# Side-chain swaps in a minibinder against a Staphylococcus xylosus protein

The target, a substrate-binding domain-containing protein from Staphylococcus xylosus (possibly one domain of it): MKEKIYVVSKPPIDITDLPHLPRIYYNTDTSLNKLIDDWWIGKFIEPPSITINADNMETSKEFVQNGLGFSILPGILLRDDDNLSKIPCLDQQGNYIIRNTHMILKEQYLNNTVVRAFYNFMKEVNLEF

The starting minibinder, 66 residues long: MKYELDLIFKTELSNGEIKEKPVTIPFEGKEDFTSEEIVEFFEDNEEQVEKFSKEISKRLEEFLKR

Modelled complex:
Amino acid sequence: MKEKIYVVSKPPIDITDLPHLPRIYYNTDTSLNKLIDDWWIGKFIEPPSITINADNMETSKEFVQNGLGFSILPGILLRDDDNLSKIPCLDQQGNYIIRNTHMILKEQYLNNTVVRAFYNFMKEVNLEF
Amino acid sequence: MKYELDLIFKTELSNGEIKEKPVTIPFEGKEDFTSEEIVEFFEDNEEQVEKFSKEISKRLEEFLKR
């Protein structure tokens, strides 16, 4: 599953204005934080104007929906009917910044006949996320 | 008899960062199932398959939203 990272705001915004707009920050893991920070540093000289630090990305989205600023959110949070403006983050080469998630069965359990048969059955059902 | 499906959720980010989390999801079966019996069991047990799919989706969302 591939997901893009978006600049999300209630009114549409000009991405060149971001350093001067109120940014809603949120607590998340170090890998996502580093991806977003690397994007910011590659695009802007100025640091962000962080006005709110939300406990998690879901709360950050709620603050955006209430017009308190913009946030930089992964696609898993975003739906077409959210009534929010979203602008994909592009790296310096013009490619989307993304995260790609895989589900992997541990190799040491491939030899368990019951577990292997169940895994193969689930692959045929075509799980939807 | 209770069995466990042991998975790894692995996220690769475009800047080269990697995030992994092991996840264990239980399921029930008979102790002496053959591979064919297990497939028939799950084909006949849509409720357990649906419950398992929802649990995977829930754990994946928690992983991606942390």
């Amino acid at each position: 599953m591939k997901e893009k990272i978006y600049v999300v705001s209630k009114p549409p915004i000009d991405i060149t204005d971001l350093p001067h707009l109120p940014r809603i920050y949120y607590n998340t893991d170090t890998s996502l934080n580093k991806l977003i920070d690397d994007w910011w540093i590659g695009k802007f000289i100025e640091p962000p104007s962080i006005t709110i630090n939300a406990d998690n990305m879901e709360t950050s989205k709620e603050f955006v929906q209430n017009g308190l600023g913009f946030s930089i959110l992964p696609g898993i949070l975003l739906r077409d009917d959210d009534n929010l403006s979203k602008i994909p983050c592009l790296d310096q080469q013009g490619n989307y910044i993304i995260r790609n998630t895989h589900m992997i069965l541990k190799e040491q359990y491939l030899n368990n006949t019951v577990v292997r048969a169940f895994y193969n059955f689930m692959k045929e059902v075509n799980l939807e996320f | 008899m209770k069995y466990e499906l042991d998975l790894i959720f692995k996220t690769e980010l475009s800047n080269g960062e990697i995030k992994e989390k092991p996840v264990t999801i239980p399921f029930e079966g008979k102790e002496d199932f053959t591979s064919e019996e297990i497939v028939e069991f799950f084909e006949d047990n849509e409720e357990q398959v649906e419950k398992f799919s929802k649990e995977i989706s829930k754990r994946l969302e928690e992983f991606l939203k942390r």

The site centred on the target's strand from I98 to I104, flanked by helices bearing S31 and L35 on one side and V114, F118 and F121 on the other. The binder, built of two strands and two helices, paired its first strand with the target's.

Nothing here was made or measured; all structures and outcomes were computed. Each mutant was compared with the baseline, the best design up to that point, and every swap refers to a binder residue.

## D6S, L7I, S14D and V49I

Against the baseline, this mutant was predicted to be far weaker. Binder D6 had hydrogen-bonded to target K106 and Y109, and S14 to the backbone of target I98, at opposite ends of the strand pairing. L7 and V49 had touched target L105 and F121, respectively. No reliable pose emerged, so the new contacts were unknown.

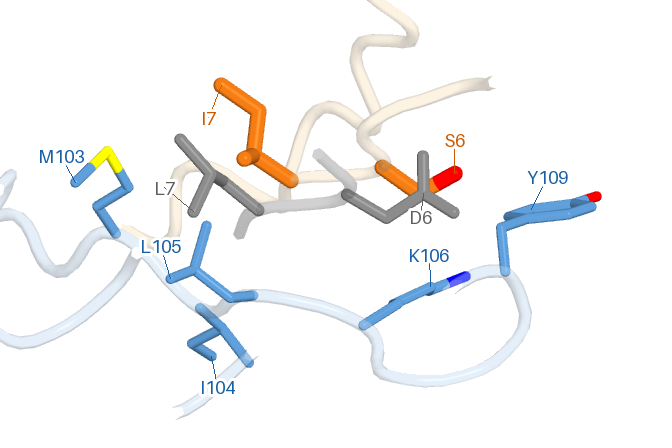
D6S and L7I are shown near target L105, K106 and Y109, with old side chains gray, new ones orange and target residues blue. The close-ups each come from a single predicted structure, whose polar contacts are dashed; the text goes by what most predictions agree on, which may be fewer bonds.

## E4I, T11L and S57K

These swaps were predicted to be unfavorable for binding. Binder E4 and S57 had only grazed the target, but T11 had hydrogen-bonded to target T101. Leucine has no hydroxyl, which may have mattered, although the mutant's placement was too uncertain to tell.

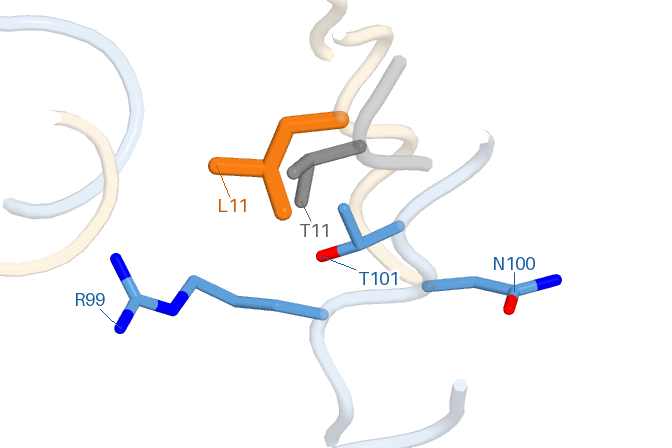
T11L is shown with target R99, N100 and T101.

## L13F, S35L and S57Y

Introducing these swaps was expected to leave binding about intact. The larger ring of binder F13 kept leucine's contacts with target S31, L35 and R99 and added L32. Binder positions 35 and 57 remained peripheral, while Y3 and F27 lost touch with target V114. The baseline stayed.

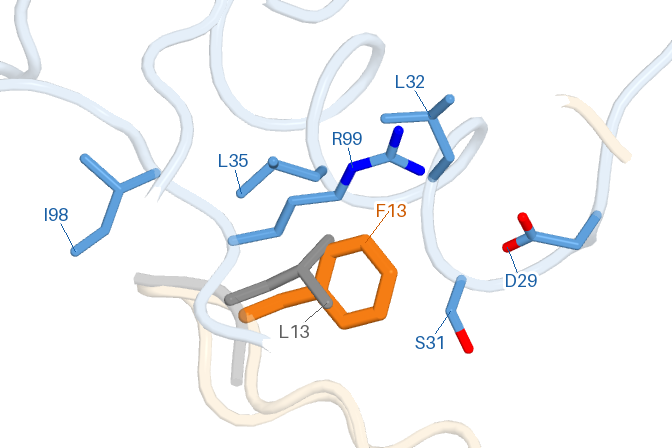
L13F is shown among target S31, L32, L35 and R99.

## K10N, F27N and R66H

Relative to the baseline, predicted binding was much weaker, and the pose was unresolved. Binder F27 had covered target V114, V115 and F118, a greasy patch that small, polar asparagine probably suited poorly. K10 had rested on target I104, and R66 had made backbone hydrogen bonds with target T28 and D29.

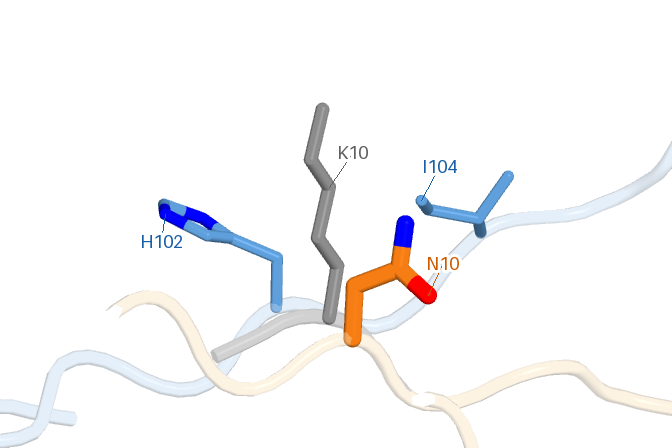
K10N is shown beside target H102 and I104.

## K10D, E12D and R66V

This combination was computed to be strongly unfavorable, with no dependable pose. Binder K10 and E12 had paired through their backbones with target H102 and N100. Aspartate is a poor strand former, so two of them may have unsettled the pairing. The R66 side chain was replaced too, leaving the cause open.

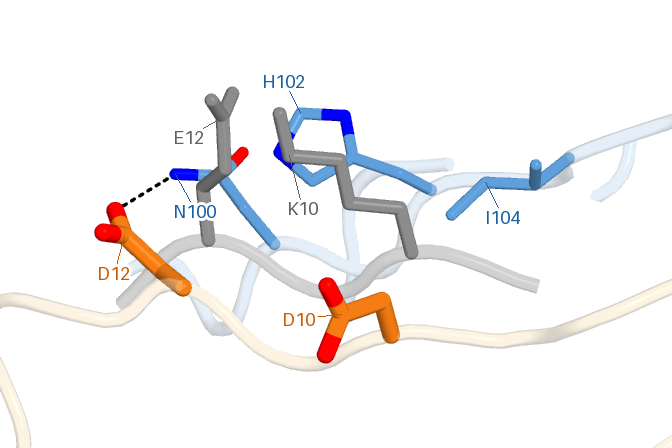
K10D and E12D are shown opposite target N100, H102 and I104.

## E4K, D6N, S14D and E43M

Making these swaps was predicted to lower binding sharply. The charge reversal at binder position 4 lay at the interface's edge, but D6 had bonded to target Y109, S14 had bonded to target I98, and E43 had leaned on target F121. Without a trustworthy complex, their effects could not be separated.

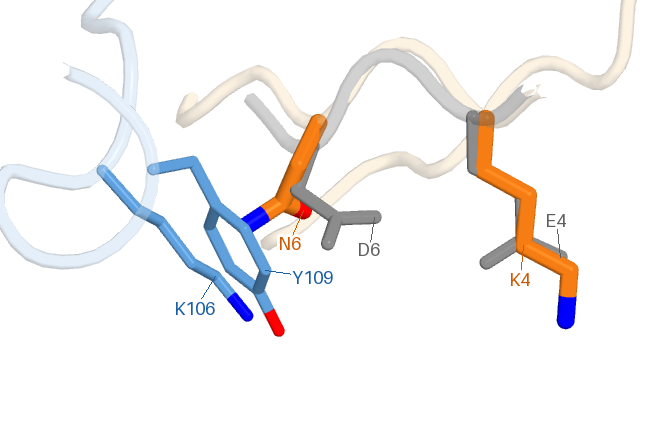
D6N and E4K are shown near target K106 and Y109, with the mutant laid onto the earlier design's pose.

## E12A, S35F, I38R and L64A

Compared with the baseline, this mutant was modelled as far weaker and found no convincing position. Binder L64 had packed against target I76 and R99, which alanine would struggle to reach. I38R put a charge where isoleucine had met nonpolar target V114 and A117. E12A altered the paired strand, and S35F added bulk at the margin.

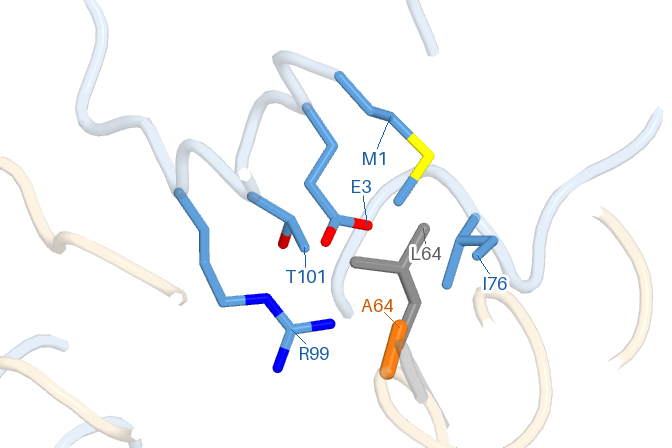
L64A is shown with target I76, R99 and T101.

## E12L, S14E and L64I

These swaps were predicted to be highly unfavorable, again without a clear pose. Isoleucine kept the size of binder L64 but branches nearer the backbone, so shape may have mattered beside target I76. The other two swaps changed residues that had paired with target N100 and I98, and could equally have been responsible.

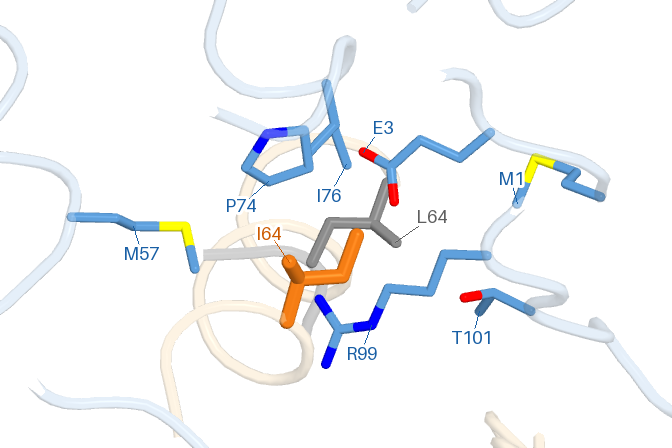
L64I is shown with target M57, I76, R99 and T101.

## L7F, L13F, E43Y and V49S

Introducing this set was predicted to raise binding, and it became the baseline. Binder F7 reached target M103 as well as L105, and F13 again added target L32. Y43 kept glutamate's contact with target F121, added E124, and hydrogen-bonded to the backbone of target N120 and F121. S49 still touched target F121.

The three rings plausibly covered more surface, offsetting the contacts that binder D6 and I8 lost with target K106. No single swap could be credited, and L13F had already appeared in a neutral mutant.

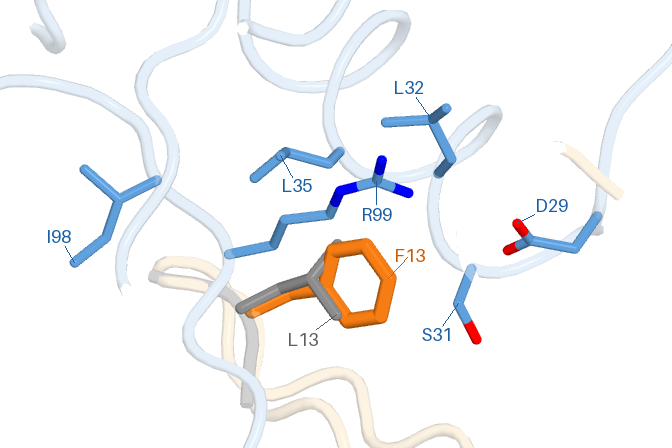
L13F is shown beside target S31, L32, L35 and R99.

## K10R, E12R, S14R and Y43I

Against the new baseline, predicted binding was far weaker, and the binder could not be placed with confidence. Three arginines now lined the stretch facing target H102, N100 and I98, and isoleucine replaced the ring beside target F121. Every replacement of binder S14 had accompanied a large predicted loss, suggesting that a small hydroxyl suited the turn.

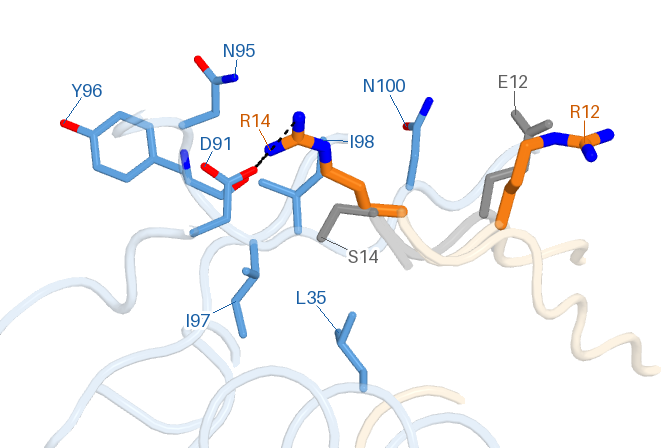
S14R and E12R are shown near target Y96, I98 and N100.

## K10I, F42P and E61R

These swaps were unfavorable for predicted binding. Binder I10 preserved lysine's contacts with target H102 and I104, and R61 settled against target F129. P42 kept target F118 and F121 but lost V114 and A117. Proline is smaller than phenylalanine and disrupts helices, making it a likely, though unproven, cause.

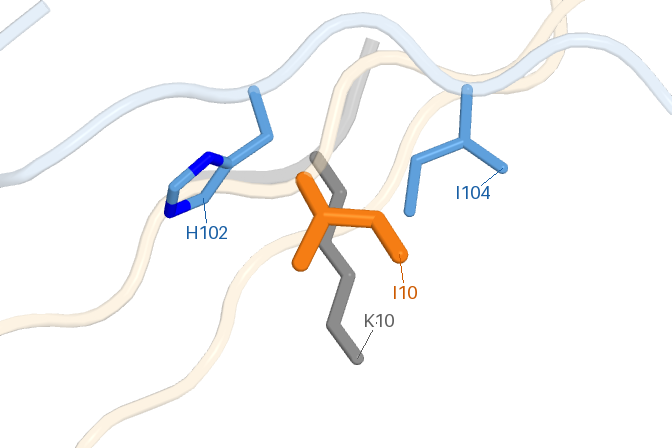
K10I is shown beside target H102 and I104.

## F7Y, I18Y and L64Y

Adding these tyrosines was expected to lower binding greatly, and no credible pose was found. Binder F7 had lain on nonpolar target M103 and L105, where a hydroxyl might lack a partner. L64 had fitted among target I76, R99 and T101, where a ring might not. I18 had only brushed target S31.

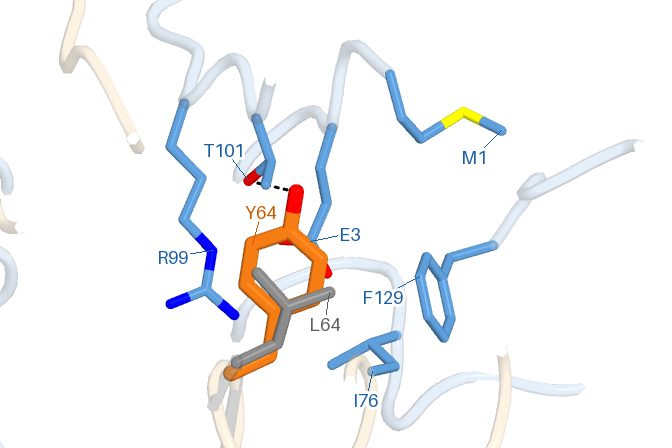
L64Y is shown among target I76, R99, T101 and F129.

## D6V, F7L and F13M

Next to the baseline, this mutant was predicted to be weaker. Binder V6 still touched target Y109 but lost aspartate's hydrogen bond. L7 merely skimmed target M103 and L105, whereas M13 retained all four partners of the ring it replaced. The contacts therefore pointed to positions 6 and 7, without distinguishing them.

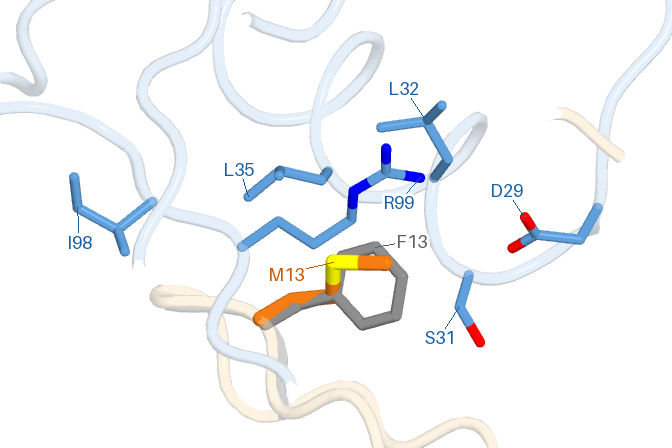
F13M is shown among target S31, L32, L35 and R99.

## L5N, F7A, S49I and E61F

This set was computed to be very unfavorable and gave no reliable complex. Binder L5 had packed on target V115 and F118, and F7 on target M103 and L105, so shrinking the ring and adding an amide probably eroded nonpolar packing. S49I and E61F added bulk near target F121 and F129.

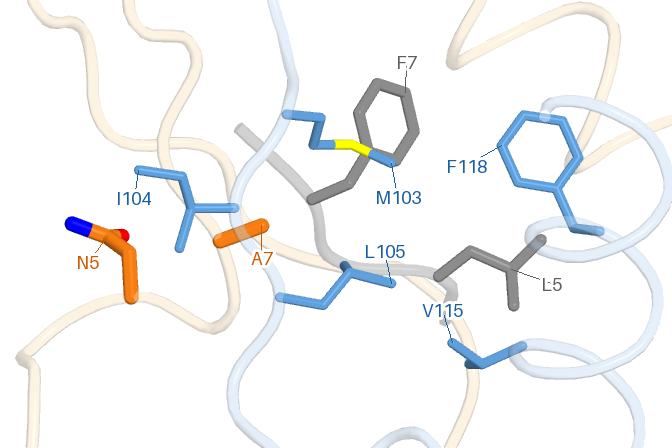
F7A and L5N are shown with target M103, L105, V115 and F118.

## L5Q, K10A, Y43F and F52Y

Introducing these swaps left predicted binding about the same, and the baseline stayed. Binder Q5 kept target F118 and hydrogen-bonded to the backbone of target K106. A10 lost target I104 but retained its strand pairing. F43 gave up tyrosine's hydrogen bonds while still packing on target F121, and Y52 extended from target F118 to F121 and M122. Gains and losses may have cancelled.

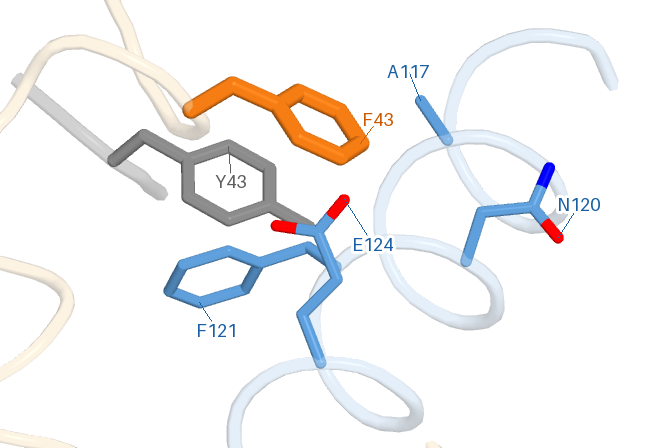
Y43F is shown with target N120, F121 and E124.

## K10R, I38A and I56H

Against the baseline, this mutant was predicted to be stronger, and all three swaps were carried forward. Binder R10 kept lysine's contacts with target H102 and I104. A38 largely withdrew from target T113, V114 and A117, while H56 met target M103 and F129 in place of isoleucine's F118 and M122.

Elsewhere, binder Y3 gained target N112 and V115, and L5 traded target F118 for L105. The binder may have settled differently, but the contacts did not clearly explain the gain. K10R had also appeared in a far weaker mutant, so its companions mattered.

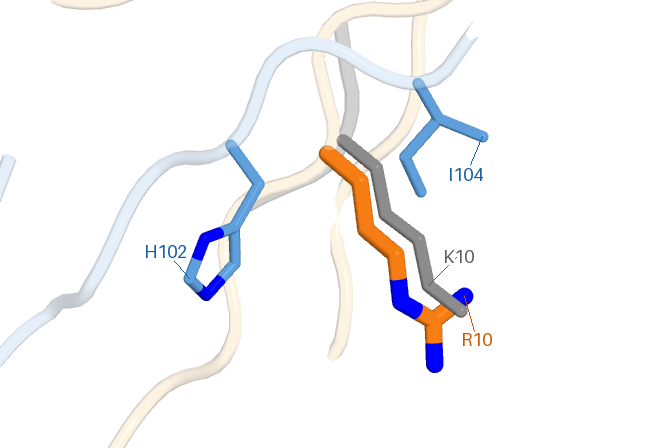
K10R is shown beside target H102 and I104.

## D6N, R10K, E17D and Y43F

These swaps were predicted to be unfavorable, and none was kept. Binder N6 and K10 retained their predecessors' partners. The shorter D17 still hydrogen-bonded to target S31 but no longer reached K34, and F43 kept target F121 but lost V125. Binder Y3 and L5 also surrendered their recent gains, so several small losses may have added up.

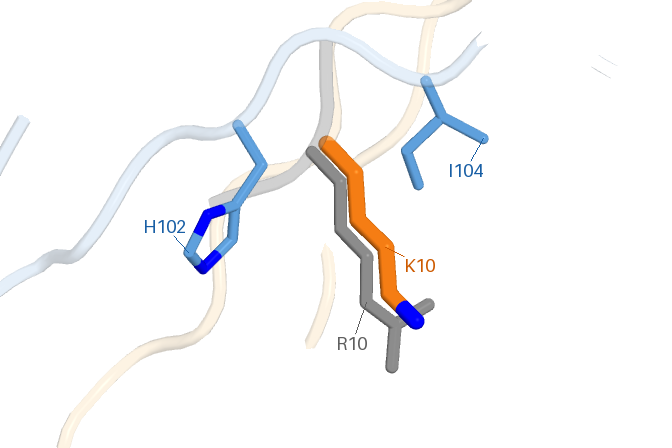
R10K is shown beside target H102 and I104.

## The final design

The best design carried L7F, K10R, L13F, I38A, E43Y, V49S and I56H. It was predicted to bind far better than the start, with a confidently modelled interface.

Its sequence: MKYELDFIFRTEFSNGEIKEKPVTIPFEGKEDFTSEEAVEFFYDNEEQSEKFSKEHSKRLEEFLKR

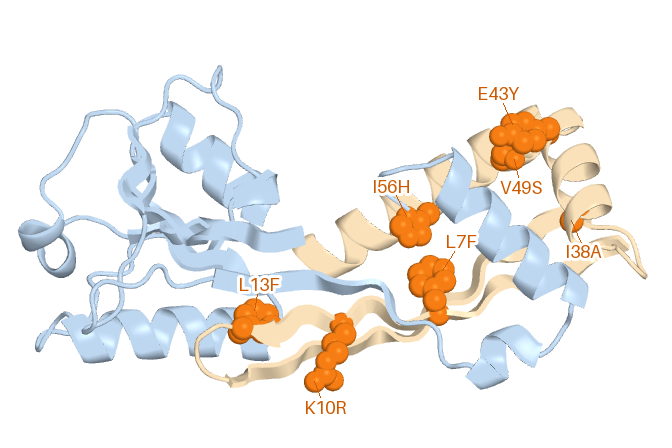
The whole final complex is shown with the target pale blue, the binder pale orange and side chains that differ from the start as orange spheres.

## What the target wanted

The predictions favored an intact strand pairing, with binder positions 8, 10, 12 and 14 bonded to the backbone of target I104, H102, N100 and I98. Position 10 accepted varied side chains, while the hydroxyls of T11 and S14 supplied further hydrogen bonds.

Around that strand, the models favored broad nonpolar side chains: binder F7 on target M103 and L105, F13 near target L32 and L35, and aromatic rings at 27, 42, 43 and 52 along the target helix bearing F118 and F121. Binder L64 fitted beside target I76, and E17 reached target S31 and K34. Small residues were tolerated at binder positions 38 and 49.

The predictions argued against replacing binder E12, S14, L64 or R66, shrinking F7, making position 27 polar, or putting proline at 42. Because swaps always came in groups, each of these preferences remained an inference.